Designing a nanobody against holo-[acyl-carrier-protein] synthase

Our target is a bacterial holo-[acyl-carrier-protein] synthase: MAVYGIGIDLVRVDRIGAGLQRWGARFLDRLFTPQEQQACSAKAAQVPCLAMRFAAKEAFAKALGTGIRAPLHWRDMEVRNDAAGRPYVVLSQRARRFVEERGVRSWHVSLTDDGLYGAAVVVLEGDPTDSSRTSDPHVTDGEEAEHHAPGNRLGNG

Our starting binder is a nanobody of 116 residues: EVQLVESGGGQVETGGSLRLSCQASGSIDSIDLMAWFRQRPGKEREFVATIWTDDGDTTYGSSVKGRFTISRDNAKSTVYLQMNSLKPEDTAVYYCYAFTDYGESWGQGTQVTVSS

Predicted starting complex, target first:
Amino acid sequence: MAVYGIGIDLVRVDRIGAGLQRWGARFLDRLFTPQEQQACSAKAAQVPCLAMRFAAKEAFAKALGTGIRAPLHWRDMEVRNDAAGRPYVVLSQRARRFVEERGVRSWHVSLTDDGLYGAAVVVLEGDPTDSSRTSDPHVTDGEEAEHHAPGNRLGNG
Amino acid sequence: EVQLVESGGGQVETGGSLRLSCQASGSIDSIDLMAWFRQRPGKEREFVATIWTDDGDTTYGSSVKGRFTISRDNAKSTVYLQMNSLKPEDTAVYYCYAFTDYGESWGQGTQVTVSS
């Protein structure tokens, strides 16, 4: 398993705040899943929480090299936390298929903020030559079928 | 940064039509959403229409729904507002808006006057 790609993103907290102030629920419903909205609303610092998740989604798309668009759209990615509080990204079925077809096998995320910026780094693991469309049985390493595990899908966030 | 330039404003009779254009330049890949707002005489600026740049999803203010259509030419990064069945109460300065990686950007506005 090799590094497929790395993405990093910085997001101004006040930009996210401006979006929330301008558009309210329309902004939230477009960019974040209900679980993410609830998780961030329970925190004393809602807007930094949203900024970090926004950054995570941008970083994921950068690591993949595709931008945020169907089938890897904003709500196709959901940032959760496990029981230890570690962040991980859950993909929708269509997004998971999309990244697996491109050779991605697993992914990892880390988040931070300083009150002014939210930041995220995403590491994708896999082999760019190991896609479902271009796989050659002669070079397959023997891992089975749609075998790919979604990133750090441990615990409940 | 993103710069927005509106055009297409002018004078038109009640029941007429007008098409506004807004051309974005600069860091246009950073634009998540474009919109039109308007400020009617003596009123605060109000939402007219939005379009998300990734999938073209649109929404409209209740006073213009069914009469106005927002659209986007992805190749030129231009957003349009087709205004049909115009009424005197549509008289306003119309502002183009973009939500970007750098925050909010506004155009300088274009005047639309609907004569009775």

The site is mostly helical and rich in arginine, with target R15, R22, R26 and R30 near the aromatic W23 and F27. Target R12 lies on a strand, and I68, R69, A70 and H73 on a loop. Numbering runs sequentially along each chain, without an antibody scheme, and substitutions are always in the binder. All structures and outcomes here are computed, not measured. Each variant is made from the best design so far, the working design, and compared with it.

Binder D54 and D57, in CDR2, form salt bridges with target R30, and D54 also hydrogen-bonds to target H73. In CDR3, Y102 has a backbone hydrogen bond with target R12. Is D54K+D57N+Y102G predicted to help or harm binding? To harm it. The pose shifts, K54 only grazes target I68, and N57 rests against R30, while G102 keeps the backbone bond. Removing acids and adding a positive charge near an arginine is a likely cause.

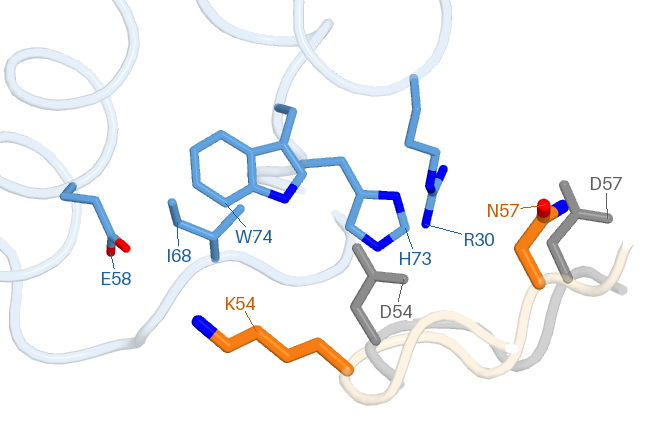
D54K and D57N near target R30, I68 and H73, with old side chains gray, new ones orange and target residues blue. The close-ups each come from a single predicted structure, whose polar contacts are dashed; the text counts only contacts that most of the models share.

Binder W52 lies against target R30, while D101 and E104 in CDR3 pair with target R15 and R22, respectively. Is W52F+D101Y+E104F expected to increase affinity? No, a large decrease is expected. The binder cannot be placed reliably, so we have no new contacts to read. Trading salt bridges for bulky rings may be responsible, but we cannot separate the substitutions.

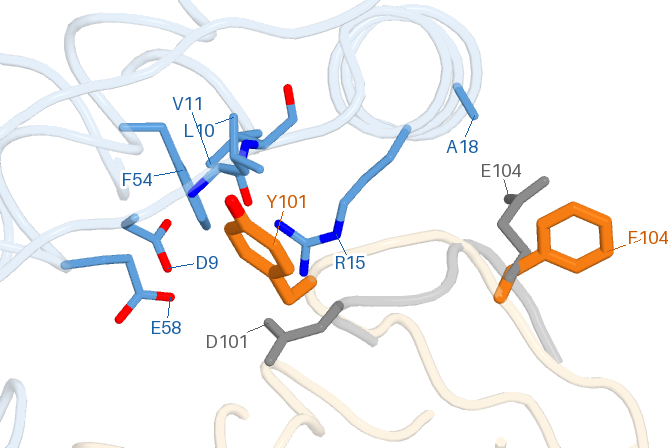
E104F and D101Y laid onto the earlier pose, near target R15, A18 and F54.

Binder D55, in CDR2, also forms a salt bridge with target R30. How is predicted binding affected by D55S? Very negatively. Serine still hydrogen-bonds to R30, but binder Y102 loses its backbone bond to target R12. A neutral hydrogen bond seems a poor replacement for charge pairing here.

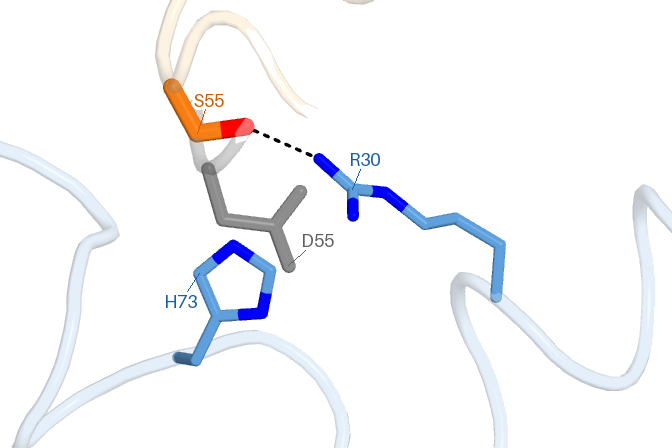
D55S beside target R30 and H73.

Binder Y97, in CDR3, sits against target R22 and W23 and hydrogen-bonds to the latter. Assume Y97M is introduced. Is binding predicted to drop? Yes, steeply, and no dependable pose emerges. Methionine is hydrophobic, but it lacks the flat ring and hydroxyl that probably suit this spot.

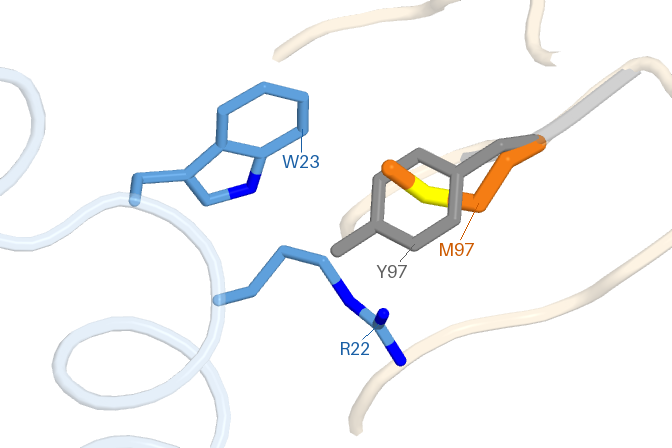
Y97M overlaid on the earlier pose, with target R22 and W23.

Further along CDR3, T100 makes a backbone hydrogen bond with target R15. Can you tell me whether T100E improves or worsens modelled binding? It improves it, and this becomes the working design. E100 keeps that bond, while binder Y102 loses its own to target R12. No new contact explains the gain, though extra negative charge may suit so basic a surface.

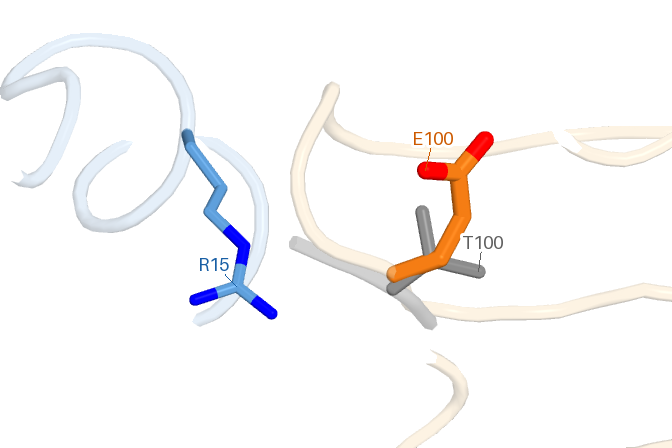
T100E beside target R15.

Binder L33 and A35, in CDR1, touch target W23. Binder F99 lies against target R15, G19 and F27, and D101 now only brushes target R12 and R15. Is L33F+A35L+F99L+D101T predicted to bind more strongly? No, it is predicted to bind far more weakly, with an uncertain pose. Crowding by L35 or loss of the F99 ring could be responsible, but neither is tested alone.

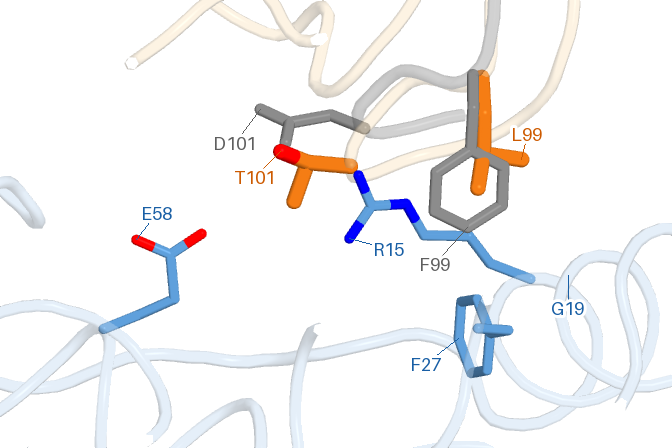
F99L and D101T on the earlier pose, near target R15, G19 and F27.

Binder L33 touches target W23, M34 has no steady partner, and D54 engages target R30 and H73. Does L33F+M34Q+D54V help or harm predicted binding? It helps, and all three substitutions are carried forward. F33 stays against W23, Q34 still has no lasting contact, and V54 settles against target R69. Ring-to-ring packing and a nonpolar contact with the target loop may outweigh the lost salt bridge, though the credit belongs to the set.

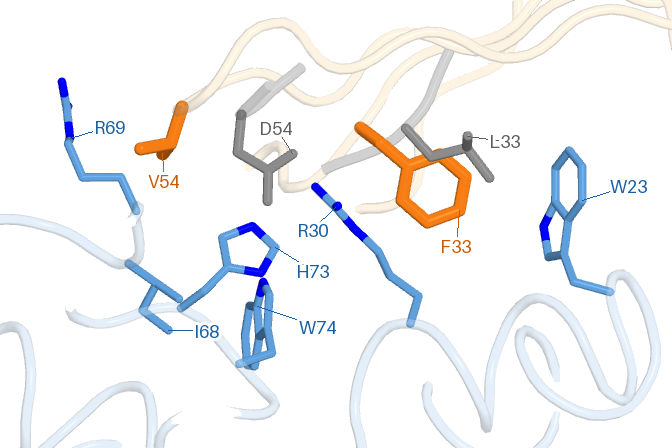
D54V and L33F with target W23, R30, R69 and H73.

Binder D32 and D101 now both pair with target R15, although D32 also sits near the like charge of target E58. Binder D57 pairs with target R30, and G103 skims R15. Should we expect D32S+D57Y+D101E+G103L to raise affinity? No, we should expect a large fall. The prediction gives no trustworthy placement. Stripping acids from beside arginines while adding bulk is a plausible reason.

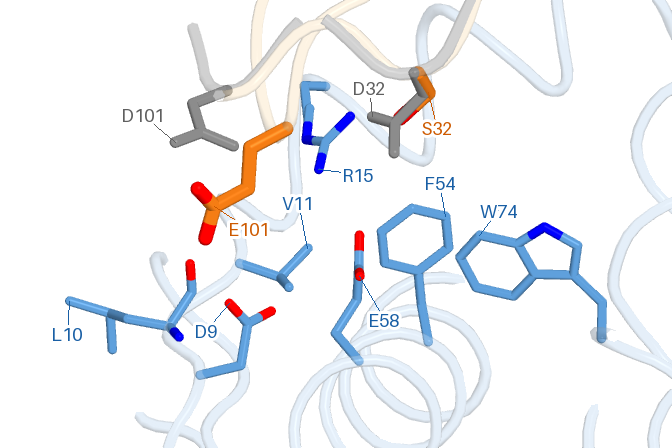
D101E and D32S superimposed on the earlier pose, near target R15, E58 and W74.

Take binder D32 alone, in CDR1, attracted by target R15 but close to target E58. What does D32V do to computed binding? It weakens it greatly. Valine meets target W74, and the contacts around it rearrange: binder F99 trades target G19 for target F54, and the hydrogen bonds from binder D55 to target H73 and from binder Y97 to target W23 disappear. In this background, the new packing apparently fails to repay the lost polar contacts.

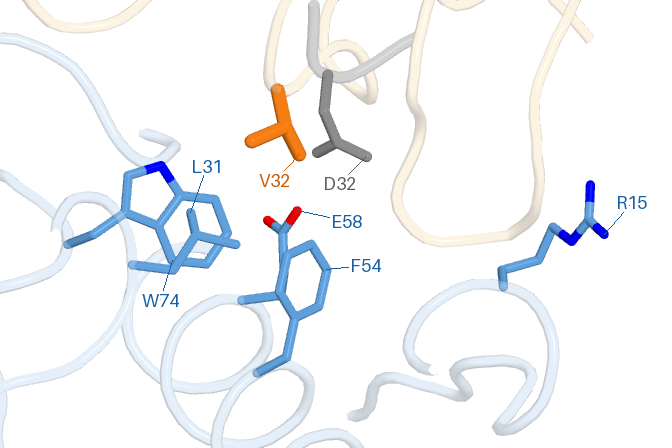
D32V among target R15, E58 and W74.

Binder D29, also in CDR1, makes no steady contact with the target. Suppose we introduce D29S. Is binding predicted to drop? No, it is predicted to stay about level, and the working design keeps D29. Serine finds no partner either, which suggests that an acid matters less away from the interface.

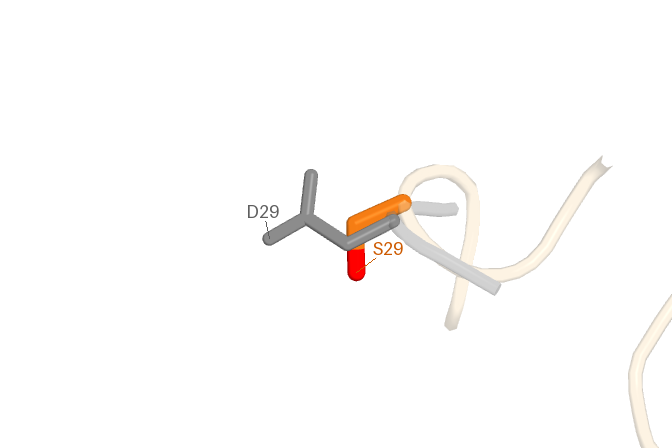
D29S, with no target residue close enough to draw.

Binder Y102 now has only glancing contact with target R12 and R15. Would you say Y102S improves or worsens predicted binding? It worsens it. Serine just reaches R12, binder Y97 gains contact with target R22, and binder D55 loses its hydrogen bond to target H73. The faint contacts at the substituted position do little to explain the decline.

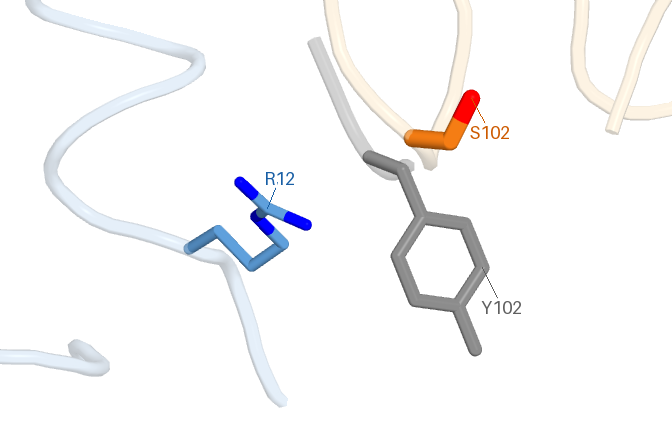
Y102S beside target R12.

Binder D32 pairs with target R15, F33 rests on target W23, and Y102 remains at the fringe. Is the D32N+F33V+Y102G variant predicted to bind more tightly? No, much more weakly. In a shifted pose, N32 meets target L31, V33 stays on W23, and G102 skims target R15, I16 and F54. Binder V54 leaves target R69. Losing a charge and two rings together may change how the binder seats itself.

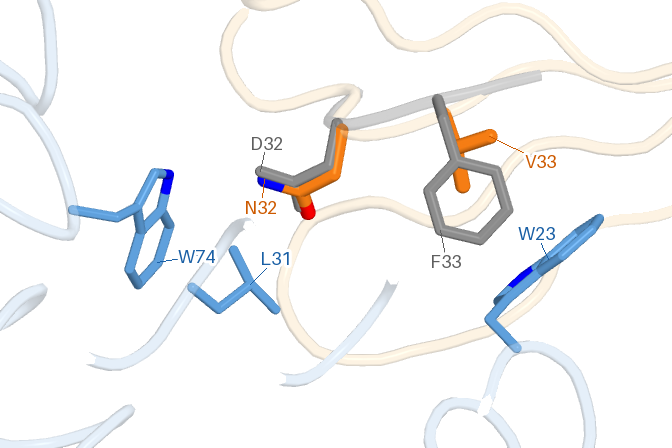
D32N and F33V near target W23, L31 and W74, with the old binder laid onto the new pose.

Binder Q34 has no regular partner, V54 leans on target R69, and E100 has its backbone bond with target R15. Tell me, is Q34M+V54D+E100S predicted to help or harm? To harm binding badly. Yet D54 regains its salt bridge to target R30 and hydrogen bond to target H73, and S100 keeps the backbone bond. More polar contacts need not make a better interface. Losing the valine's packing or the glutamate's charge may cost more than they return.

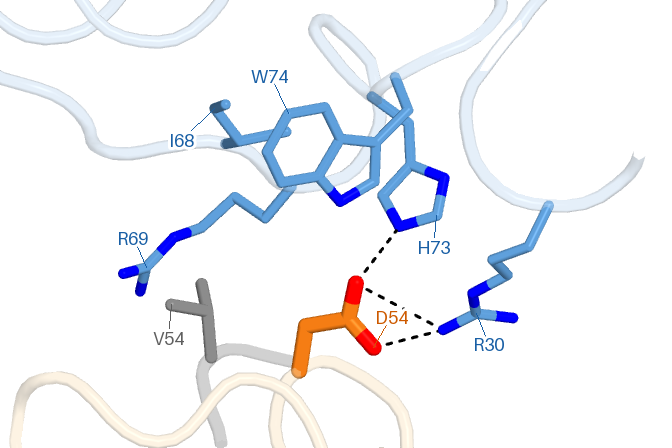
V54D with target R30, R69 and H73.

Binder Y97 still lies against target W23 and hydrogen-bonds to it. Is Y97L expected to increase affinity? No, a sharp decrease is expected, and the binder's position is unresolved. Leucine fares like methionine, so hydrophobicity alone seems insufficient, though we cannot tell whether the ring or the hydroxyl matters more.

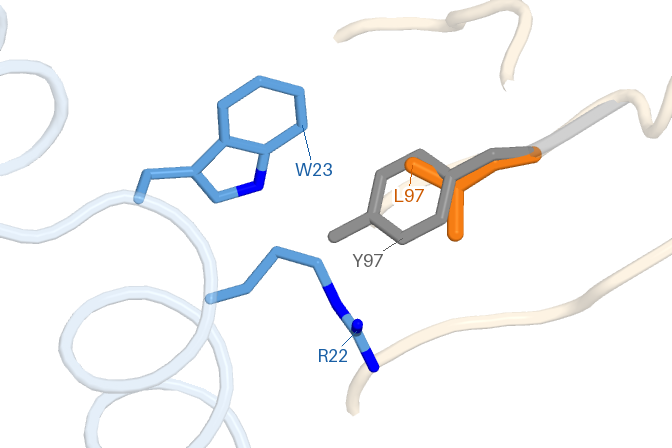
Y97L set on the earlier pose, beside target R22 and W23.

Binder I28 and T53 have no steady contacts, D32 sits by target R15 and E58, and Y102 brushes target R12 and R15. How does I28V+D32V+T53S+Y102S affect predicted binding? Positively, and all four join the working design. V32 nestles against target F54 and W74, S102 makes a backbone hydrogen bond with R12, S53 grazes target R69, and V28 has no steady partner. Binder V54 adds packing with target I68 and H73 and a backbone-to-backbone hydrogen bond with target A70. Some contacts go, including the salt bridge from binder D101 to R15.

Recall that D32V and Y102S each lower predicted binding alone. Together with I28V and T53S, they may let CDR1 and CDR2 fit more closely, but no variant isolates what makes the difference.

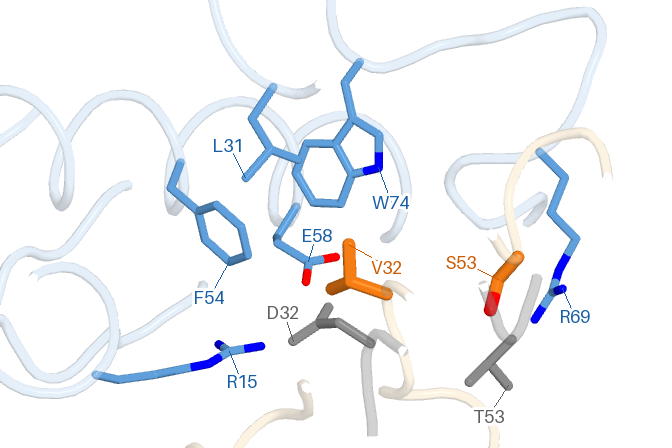
D32V and T53S with target R15, F54, R69 and W74.

Binder E104 touches target A18 and R22 and forms a salt bridge with the latter. Assume we make E104N. Is binding predicted to fall? Yes, a long way, with no reliable pose. Asparagine is shorter and neutral, so it probably gives up both reach and attraction to R22.

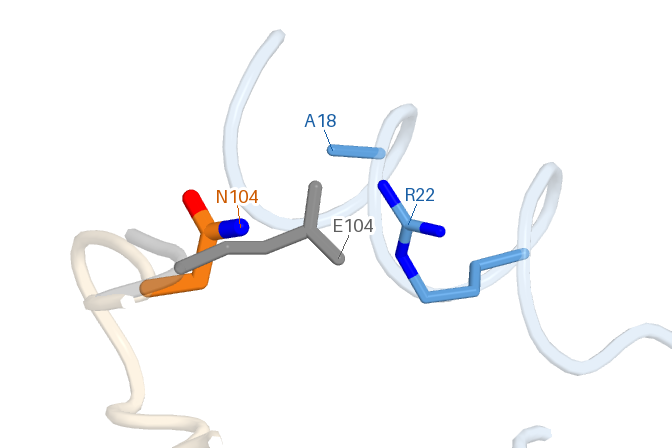
E104N laid onto the earlier pose, beside target A18 and R22.

In CDR3, E100 has a backbone bond with target R15, D101 lightly touches target R12 and R15, and E104 pairs with target R22. Does E100D+D101G+E104G improve or worsen modelled binding? It worsens it greatly, leaving the pose in doubt. The lost acid at position 104 may be enough to explain this, and the glycines could also loosen the loop.

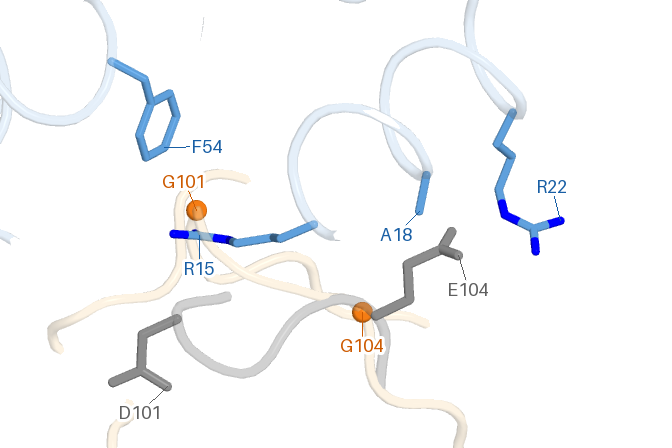
E104G and D101G overlaid on the earlier pose, near target R15, A18 and R22.

Binder D29 now just reaches target R69, V32 sits against target F54 and W74, F33 touches target W23, and D57 pairs with target R30. Is D29S+V32T+F33H+D57G predicted to bind more strongly? No, far more weakly, and the complex has no convincing arrangement. Making hydrophobic contacts more polar while removing a salt bridge is a likely explanation, though each substitution's share is unknown.

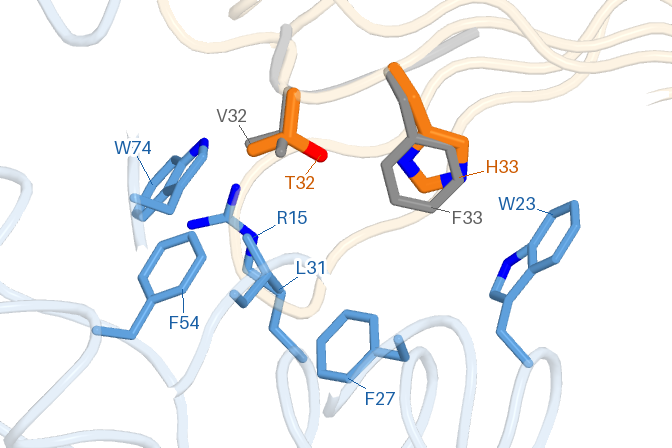
V32T and F33H on the earlier pose, near target W23, F54 and W74.

The best design overall carries I28V+D32V+L33F+M34Q+T53S+D54V+T100E+Y102S. Its interface is confidently modelled, and it is predicted to bind far better than the starting nanobody. Its sequence is: EVQLVESGGGQVETGGSLRLSCQASGSVDSIVFQAWFRQRPGKEREFVATIWSVDGDTTYGSSVKGRFTISRDNAKSTVYLQMNSLKPEDTAVYYCYAFEDSGESWGQGTQVTVSS

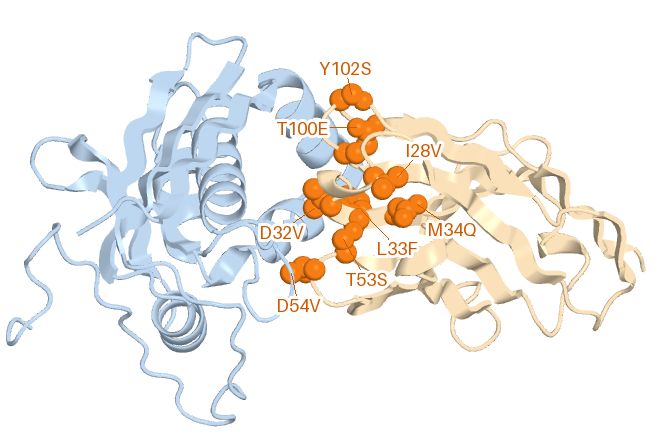
The whole final complex, with the target pale blue, the binder pale orange and side chains that differ from the start as orange spheres.

So what does this target want from a binder? The predictions favor a largely aromatic surface around target W23, supplied by binder F33, A35, F37, F47, T50 and Y97, with tyrosine preferred to methionine or leucine at 97. Nearby, binder F99 covers target R15, G19, F27 and F54. They also favor acids facing the arginines: binder D55 and D57 at target R30, E104 at target R22, and E100 near target R15. Single substitutions support D55, E100 and E104, whereas D57 changes only alongside other residues.

Small hydrophobic side chains are favored at binder position 54, against the target loop, and at 32, against target F54 and W74. Both valines arrive in combinations, and V32, like S102, is unfavorable when introduced alone. The predictions argue against neutralizing binder D55 or E104, against making Y97 aliphatic, and against assuming that a substitution behaves the same way alone as it does in company.